Scientist: The target is a bacterial MarR-type helix-turn-helix protein, possibly just one domain of it. What is its site like?

Colleague: It spans several helices and loops, mixing hydrophobic side chains with polar ones, including lysines and arginines.

Scientist: The target sequence is: MLDETLTYALIKLMKAHRNQLAAALIPLGLHVGQELLLNQLWREDGLTQGELIARLGVEPPTVTKTLQRLERVGFVYRAPDPDRPRIGRVYLTDAGKALREPVEAIWRELDADLQRGFTQEERELLAKLLRVGQS

The starting minibinder, 66 residues long, is: SNVMSEEELAEFLRRLVPAFLREQFNQDEEALDRIAAGESEAQARRDAEAALLQFFLDFLANFLAQ

Here is the predicted structure of the unmutated complex.
């Protein structure tokens, strides 16, 4: 009964994707979610912690702890805003910048693997739904 | 048959995906914090998975109640 519902199927799909992503990120020194924070900086470097919290929509302690971990392993650093020194901004190191290409490749590979499990019509429907849901 | 129309399903998925990614990020960071504090990695990860399942079920229930 439960295992025949759409709910159950969605949970299984999301778990499988999460597990594959986690395994692929480990060799880069990343845990799931950390690449989402780095993605904000790859798009726009020098964001404040408050801007990262707002963009990610996660709990504030999540961003604080993630930044501490990323700073400790050398992917980001903090520096004061040149015009407003009481404001701290987060910047990518060279190592953090270098992570963009392999992380994006991992996401493309996992996306390609996912899509191979669908018909052309199913892929078109999913792409339509996901584009409508992206704002 | 099921409770959702095509329009309801589309809206559900549009709202679910960003909310689930945010919750996944929160739960994974909590698990890392617990592991760093000395808790079992296997237990911390199982608890994160259980919390994420509960989040999904609550999200679905709240969506259907509207």

Where do the verdicts on binding come from?

Colleague: Each comes from a predicted interface, so structures and outcomes alike are computed rather than measured.

Scientist: The first mutant is Glu29Tyr+Leu32Pro, in the binder's first helix. What do the old residues touch, and would the change help or hurt?

Colleague: The start has no reliable placement on the target, so its contacts are unknown. The change is predicted to hurt. Proline may disrupt the helix, though either substitution could be responsible.

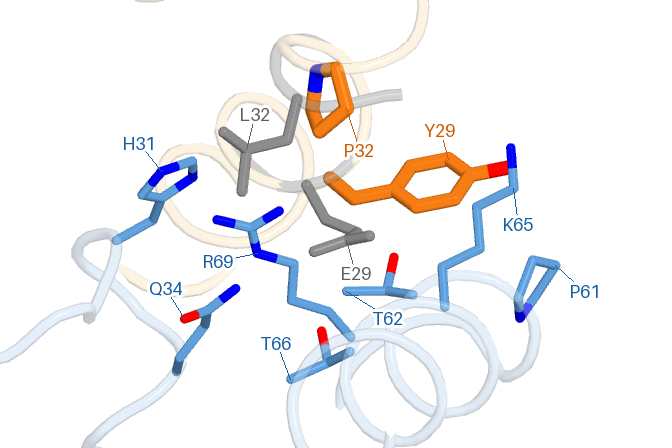
Glu29Tyr+Leu32Pro, with old side chains gray, new ones orange, and target residues including His31, Thr62, Lys65 and Arg69 blue. The close-ups each come from a single predicted structure, whose polar contacts are dashed; only those that persist from model to model count as bonds in the text.

Scientist: Is it a worse binder after Leu32Tyr+Phe56Asp, one substitution in each helix?

Colleague: Yes, it is predicted to bind worse. Replacing a hydrophobic ring with a charge may cost packing, but there is no dependable pose to check.

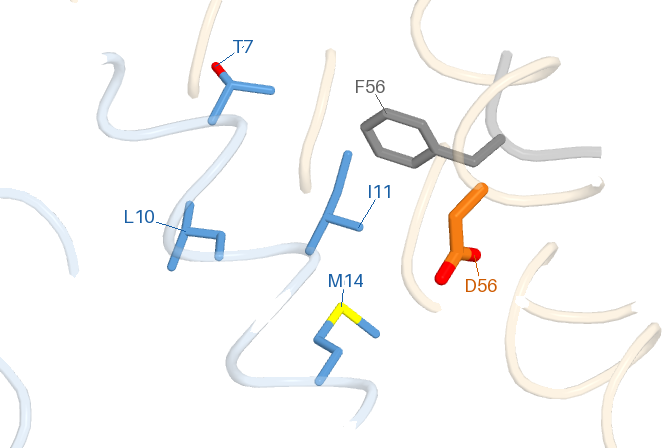
Phe56Asp with target Thr7, Leu10, Ile11 and Met14.

Scientist: Would Leu32Ser alone bind better or worse than the start?

Colleague: Worse, by prediction. Serine is smaller and less suited to a helix than leucine, and either difference might matter.

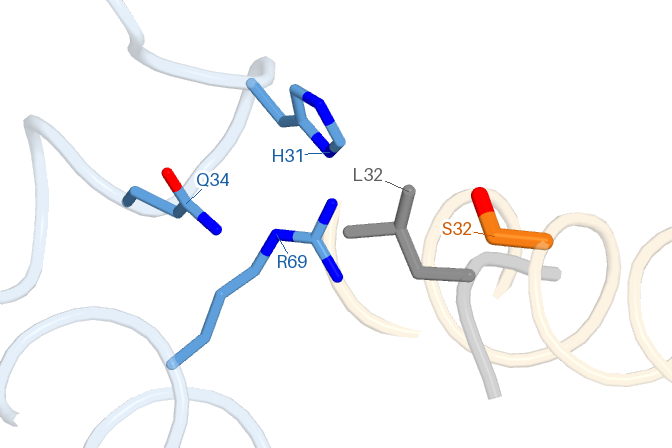
Leu32Ser with target His31, Gln34 and Arg69.

Scientist: Assume Ala10Arg+Arg22Met goes into the first helix. Is binding predicted to drop?

Colleague: Yes, it is. The pair moves a positive charge along the helix, but the placement stays too uncertain to explain the loss.

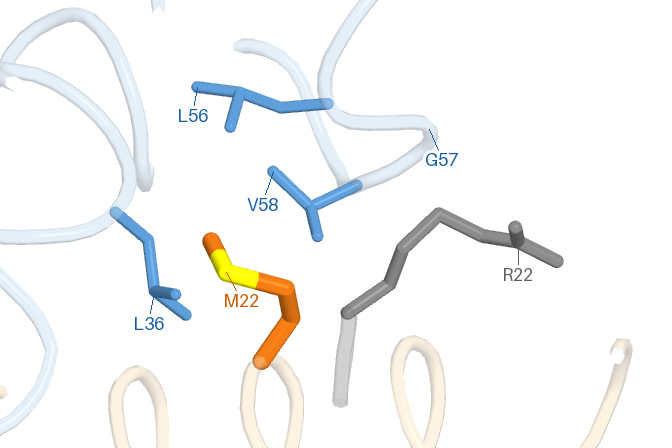
Arg22Met with target Leu36, Leu56, Gly57 and Val58.

Scientist: Does Leu9Tyr, early in that helix, hold onto the target as well as before?

Colleague: No, it is expected to hold less well, again with no trustworthy contacts to say why. The start remains the running best.

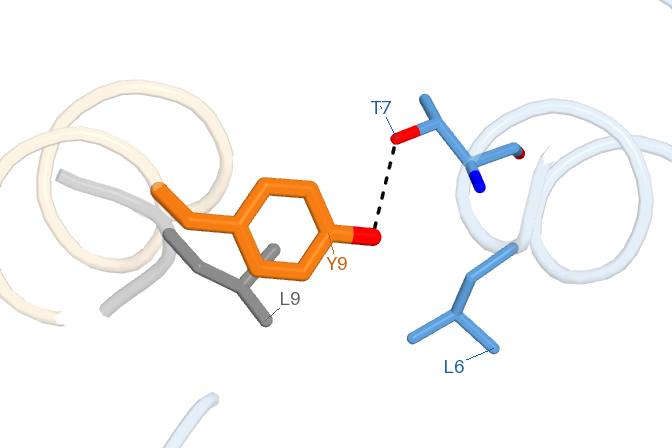
Leu9Tyr with target Leu6 and Thr7.

Scientist: Is Phe20Met, midway along the first helix, a tighter or a looser binder?

Colleague: Tighter, in the prediction, and it becomes the running best. The binder now has a well-defined pose, with its Met20 against target Met14. A flexible side chain may fit there more easily than a rigid ring.

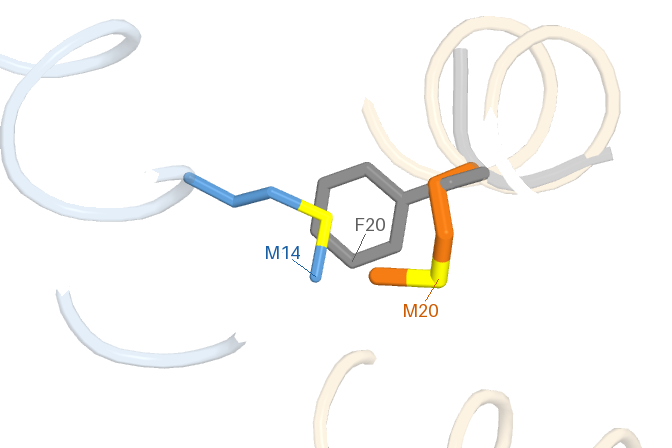
Phe20Met with target Met14.

Scientist: On that background, binder Ala10 rests against target Leu129 and Val132. Would Ala10Gly help or hurt?

Colleague: Neither, really, as modelled, so it is not kept. Gly10 only grazes target Leu129, while binder Arg14 gains a hydrogen bond to that residue's backbone and contact with target Leu130. These changes may offset each other.

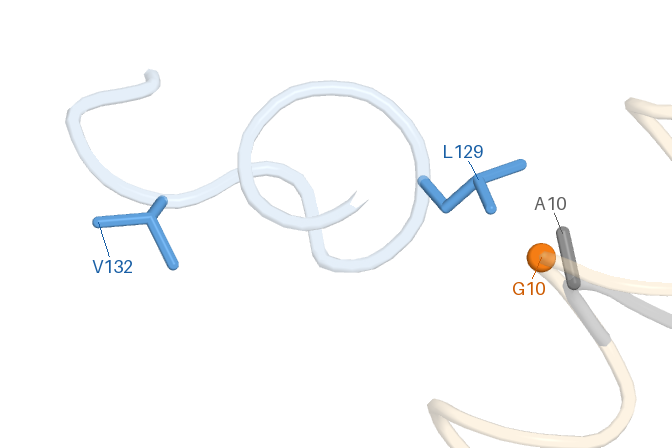
Ala10Gly with target Leu129 and Val132.

Scientist: Binder Glu7 has no lasting contact, while Leu13 nestles against target Leu10 and Leu130. Is binding worse after Glu7Asp+Leu13Phe?

Colleague: Yes, it is predicted to be far worse, and the pose becomes uncertain. Phenylalanine may crowd the target's leucines, although its effect is not separated from that of the aspartate.

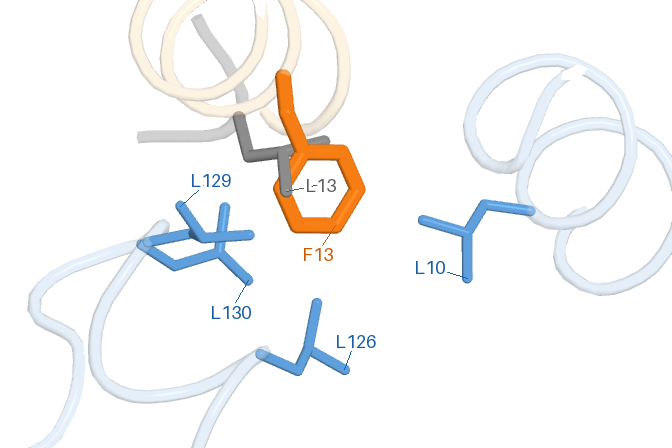
Leu13Phe with target Leu10, Leu126, Leu129 and Leu130.

Scientist: Binder Phe25 sits among target Gly33, Leu36, Leu56, Val58, Thr62 and Thr66. Binder Glu29 touches target Thr62 and Lys65 and forms a salt bridge with Arg69. Would Phe25Gln+Glu29Asp bind better or worse than the running best?

Colleague: Far worse, by prediction, with no clear placement left. Glutamine is probably a poor replacement for a ring with so many neighbours, though shortening the acid could contribute.

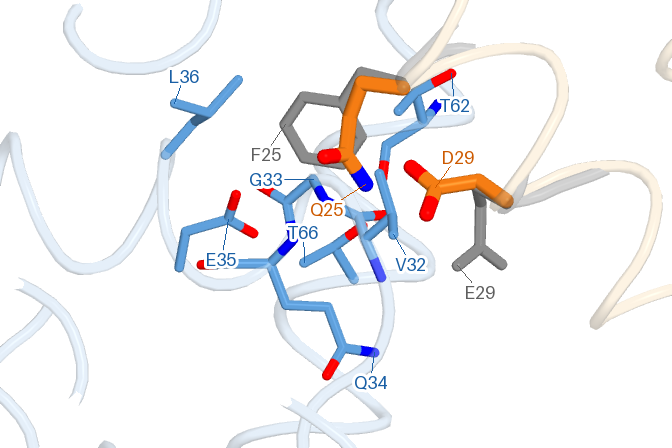
Phe25Gln+Glu29Asp laid onto the earlier design's pose, with target residues including Gly33, Leu36, Thr62 and Thr66.

Scientist: Binder Asp28 pairs with target Arg18 and touches Val32. Assume Asp28Glu is introduced. Is binding predicted to drop?

Colleague: No, it is predicted to rise greatly, making this the running best. Glu28 still touches target Val32 but trades the Arg18 salt bridge for packing and a hydrogen bond with target His31. The extra methylene probably supplies the reach. Elsewhere, binder Leu52 meets target Arg18, and binder Phe25 exchanges target Leu36 and Leu56 for Gln34.

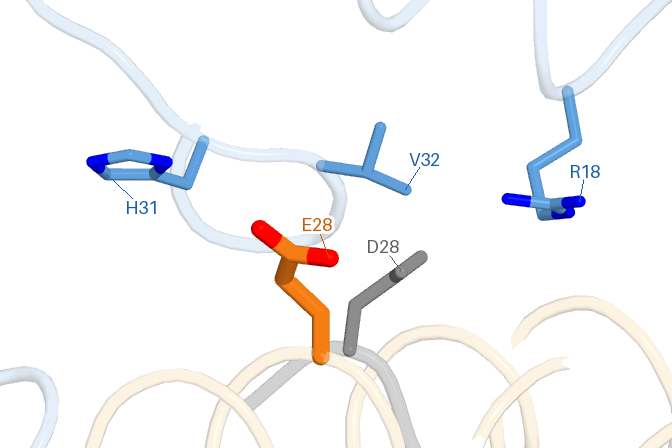
Asp28Glu with target Arg18, His31 and Val32.

Scientist: Binder Asp33 forms a salt bridge with target Lys65. Does Asp33Glu still hold on as well?

Colleague: Yes, about as well in the model, and it is not carried forward. Glu33 still leans on target Lys65 but pairs its charge with Arg69, apparently an even trade.

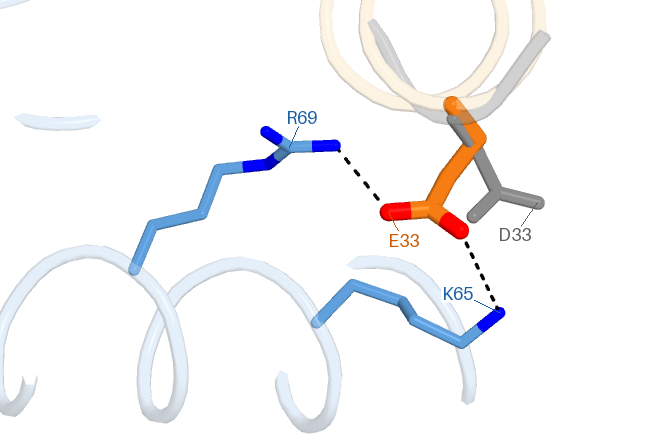
Asp33Glu with target Lys65 and Arg69.

Scientist: Binder Leu32 lies against target His31 and Arg69. Relative to the running best, is Leu32Gly tighter or looser?

Colleague: Far looser, as computed. Gly32 hardly reaches target Arg69, and binder Glu28 leaves target His31 and returns to Arg18. Leucine likely both fills space and supports its neighbour's hydrogen bond, while glycine may also loosen the helix.

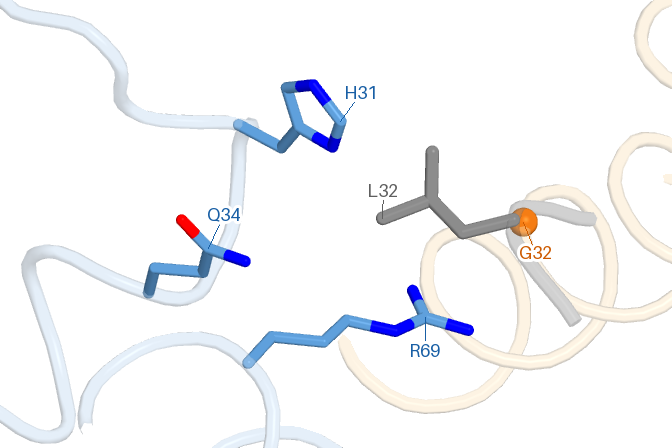
Leu32Gly with target His31, Gln34 and Arg69.

Scientist: Binder Asn26 hydrogen-bonds to target Thr62 and the backbone of Glu59, and binder Glu29 bridges to target Arg69. Would Asn26Ser+Glu29Thr help or hurt?

Colleague: Neither, the prediction says, and the running best stands. Ser26 merely brushes target Val58 and Thr62, while Thr29 touches target Thr62 and Lys65 without the salt bridge. Those polar bonds may add little overall, perhaps because water competes for the same groups.

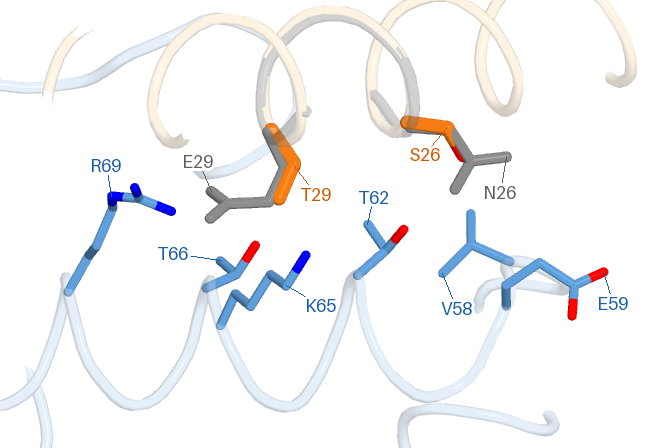
Asn26Ser+Glu29Thr with target residues including Glu59, Thr62, Lys65 and Arg69.

Scientist: Binder Gln24 touches target Arg18 and Val32, and binder Leu52, in the second helix, meets the same arginine. Is binding worse after Gln24Val+Leu52Phe?

Colleague: Yes, far worse in the model. Val24 keeps the same partners, Phe52 shifts to target Lys15, and binder Arg45 ends up near target Arg18. Repulsion between the arginines may contribute, but neither substitution can be singled out.

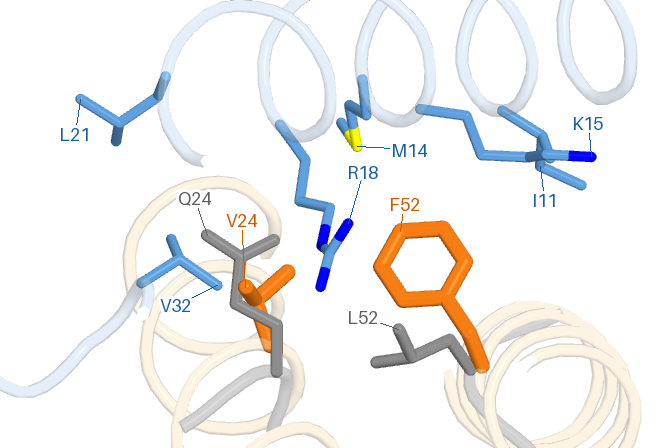
Gln24Val+Leu52Phe with target residues including Lys15, Arg18 and Val32.

Scientist: Binder Ala10 touches target Leu129, while Ala36, late in the binder's first helix, has no consistent partner. Does Ala10Gly+Ala36Asp hold on as well as before?

Colleague: Yes, and it is predicted to hold better, so both join the running best. Asp36 forms a salt bridge with target Arg69, Gly10 skims target Leu129, and binder Arg14 gains contact with target Leu130. Since Ala10Gly alone is neutral on an earlier background, the new acid is the likelier cause.

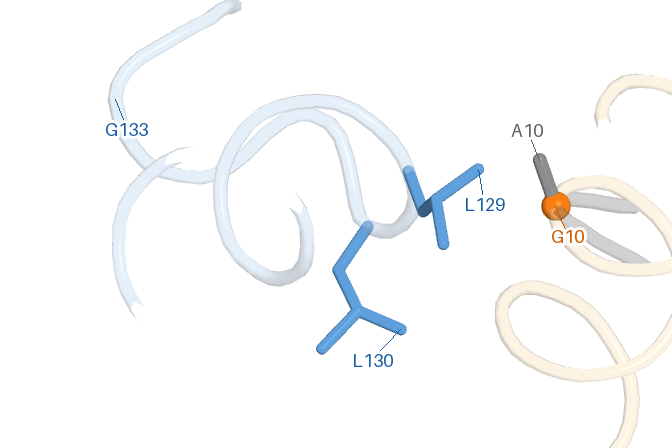
Ala10Gly with target Leu129, Leu130 and Gly133.

Scientist: Binder Glu8 makes no regular contact, and Leu53 in the second helix rests on target Ile11. Is Glu8Gln+Leu53Thr tighter or looser?

Colleague: Neither; predicted affinity roughly matches the running best, which stays. Gln8 finds no partner either. Thr53 hydrogen-bonds to target Lys15, while binder Glu49 loses its salt bridge to target Arg18, so gains and losses may balance.

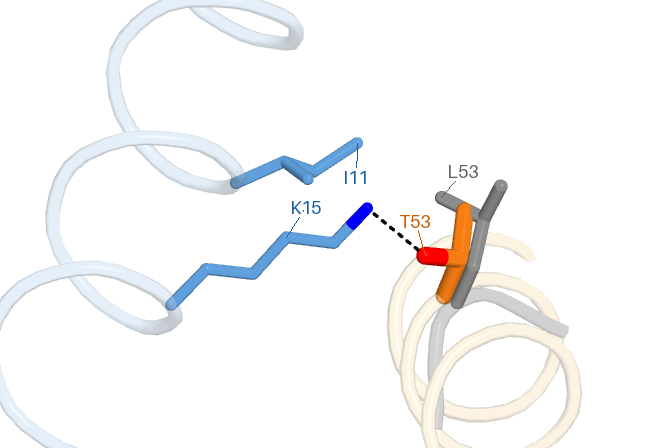
Leu53Thr with target Ile11 and Lys15.

Scientist: Would Glu8Gln+Met20Asn help or hurt, given that binder Glu8 is unengaged and Met20 lies against target Met14?

Colleague: It is predicted to hurt badly, and the pose is no longer reliable. That leaves no contacts to explain the loss, and it cannot be assigned to either substitution alone.

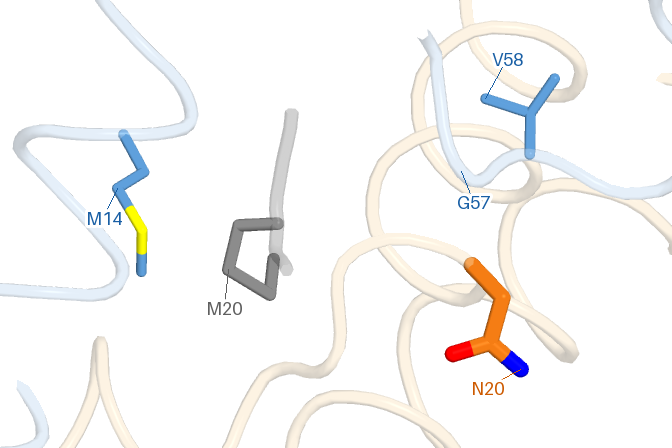
Met20Asn laid onto the earlier design's pose, with target Met14, Gly57 and Val58.

Scientist: Binder Leu32 contacts target His31 and Arg69, and binder Glu49 bridges to target Lys15 and Arg18. Is it a worse binder after Leu32Ala+Glu49Asp?

Colleague: Yes, it is expected to bind worse. Ala32 scarcely reaches leucine's partners, Asp49 pairs only with target Lys15, and binder Glu28 loses its hydrogen bond to target His31. That echoes Leu32Gly, though both shortened side chains may matter.

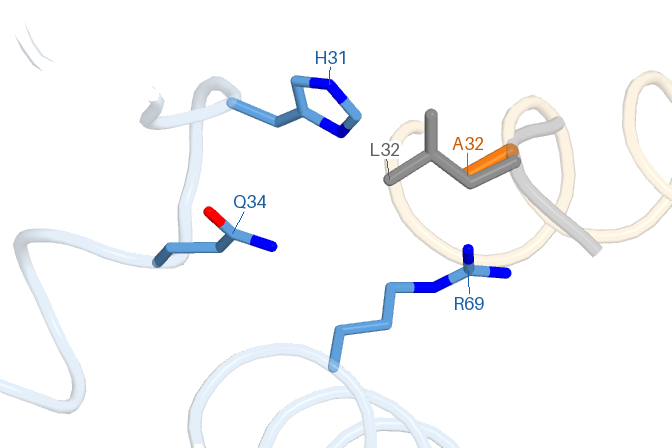
Leu32Ala with target His31, Gln34 and Arg69.

Scientist: Met20Asn+Leu53Thr changes binder residues that touch target Met14 and Ile11, respectively. Would it bind better or worse than the running best?

Colleague: Neither; it is modelled as about the same and is not kept. Asn20 still lies against target Met14, and Thr53 makes only faint contact with target Ile11. So asparagine can be tolerated here, as Glu8Gln is alongside Leu53Thr. The contacts do not explain why Glu8Gln+Met20Asn fares so poorly.

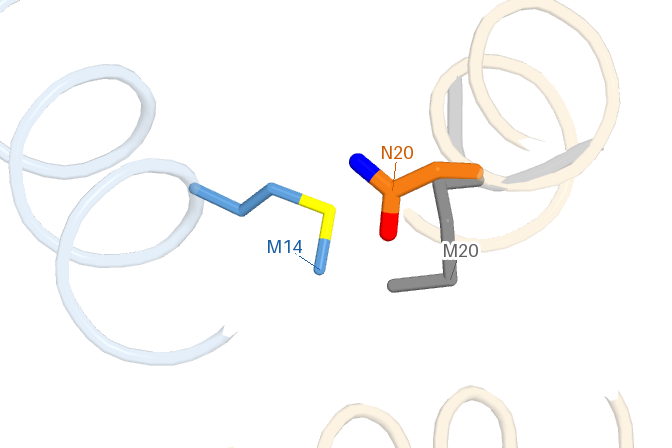
Met20Asn with target Met14.

Scientist: Which design is best overall?

Colleague: The one carrying Ala10Gly+Phe20Met+Asp28Glu+Ala36Asp, which has a confidently modelled interface and is predicted to bind far better than the start.

Its sequence is: SNVMSEEELGEFLRRLVPAMLREQFNQEEEALDRIDAGESEAQARRDAEAALLQFFLDFLANFLAQ

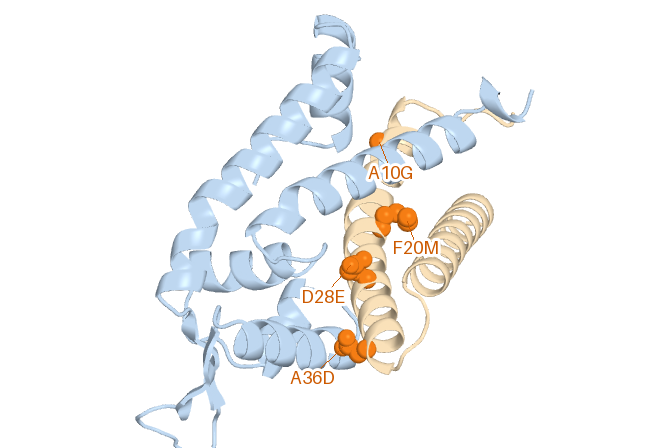
The whole final complex, with the target pale blue, the binder pale orange, and side chains that differ from the start as orange spheres.

Scientist: What does this target want from a binder?

Colleague: The predictions favor a long first helix with well-fitted hydrophobic side chains: Leu13 against target Leu10, methionine rather than phenylalanine at position 20 against target Met14, Phe25 near target Gly33, Val58 and Thr62, and Leu32 against target His31 and Arg69. From the second helix, Phe56 covers target Thr7, Leu10, Ile11 and Met14. The evidence for binder positions 13, 25 and 56 is less direct, since they change only in double mutants.

They also favor acids with enough reach: Glu28 for target His31, probably Asp36 for target Arg69, and perhaps Glu49 for target Lys15 and Arg18. Binder positions 26, 29, 33 and 53 accept some substitutions with little predicted change. The predictions argue most clearly against shrinking Leu32 or shortening Glu28, and more tentatively against enlarging Leu13, putting polar residues in place of Phe25 or Phe56, or using the pairs Gln24Val+Leu52Phe and Glu8Gln+Met20Asn.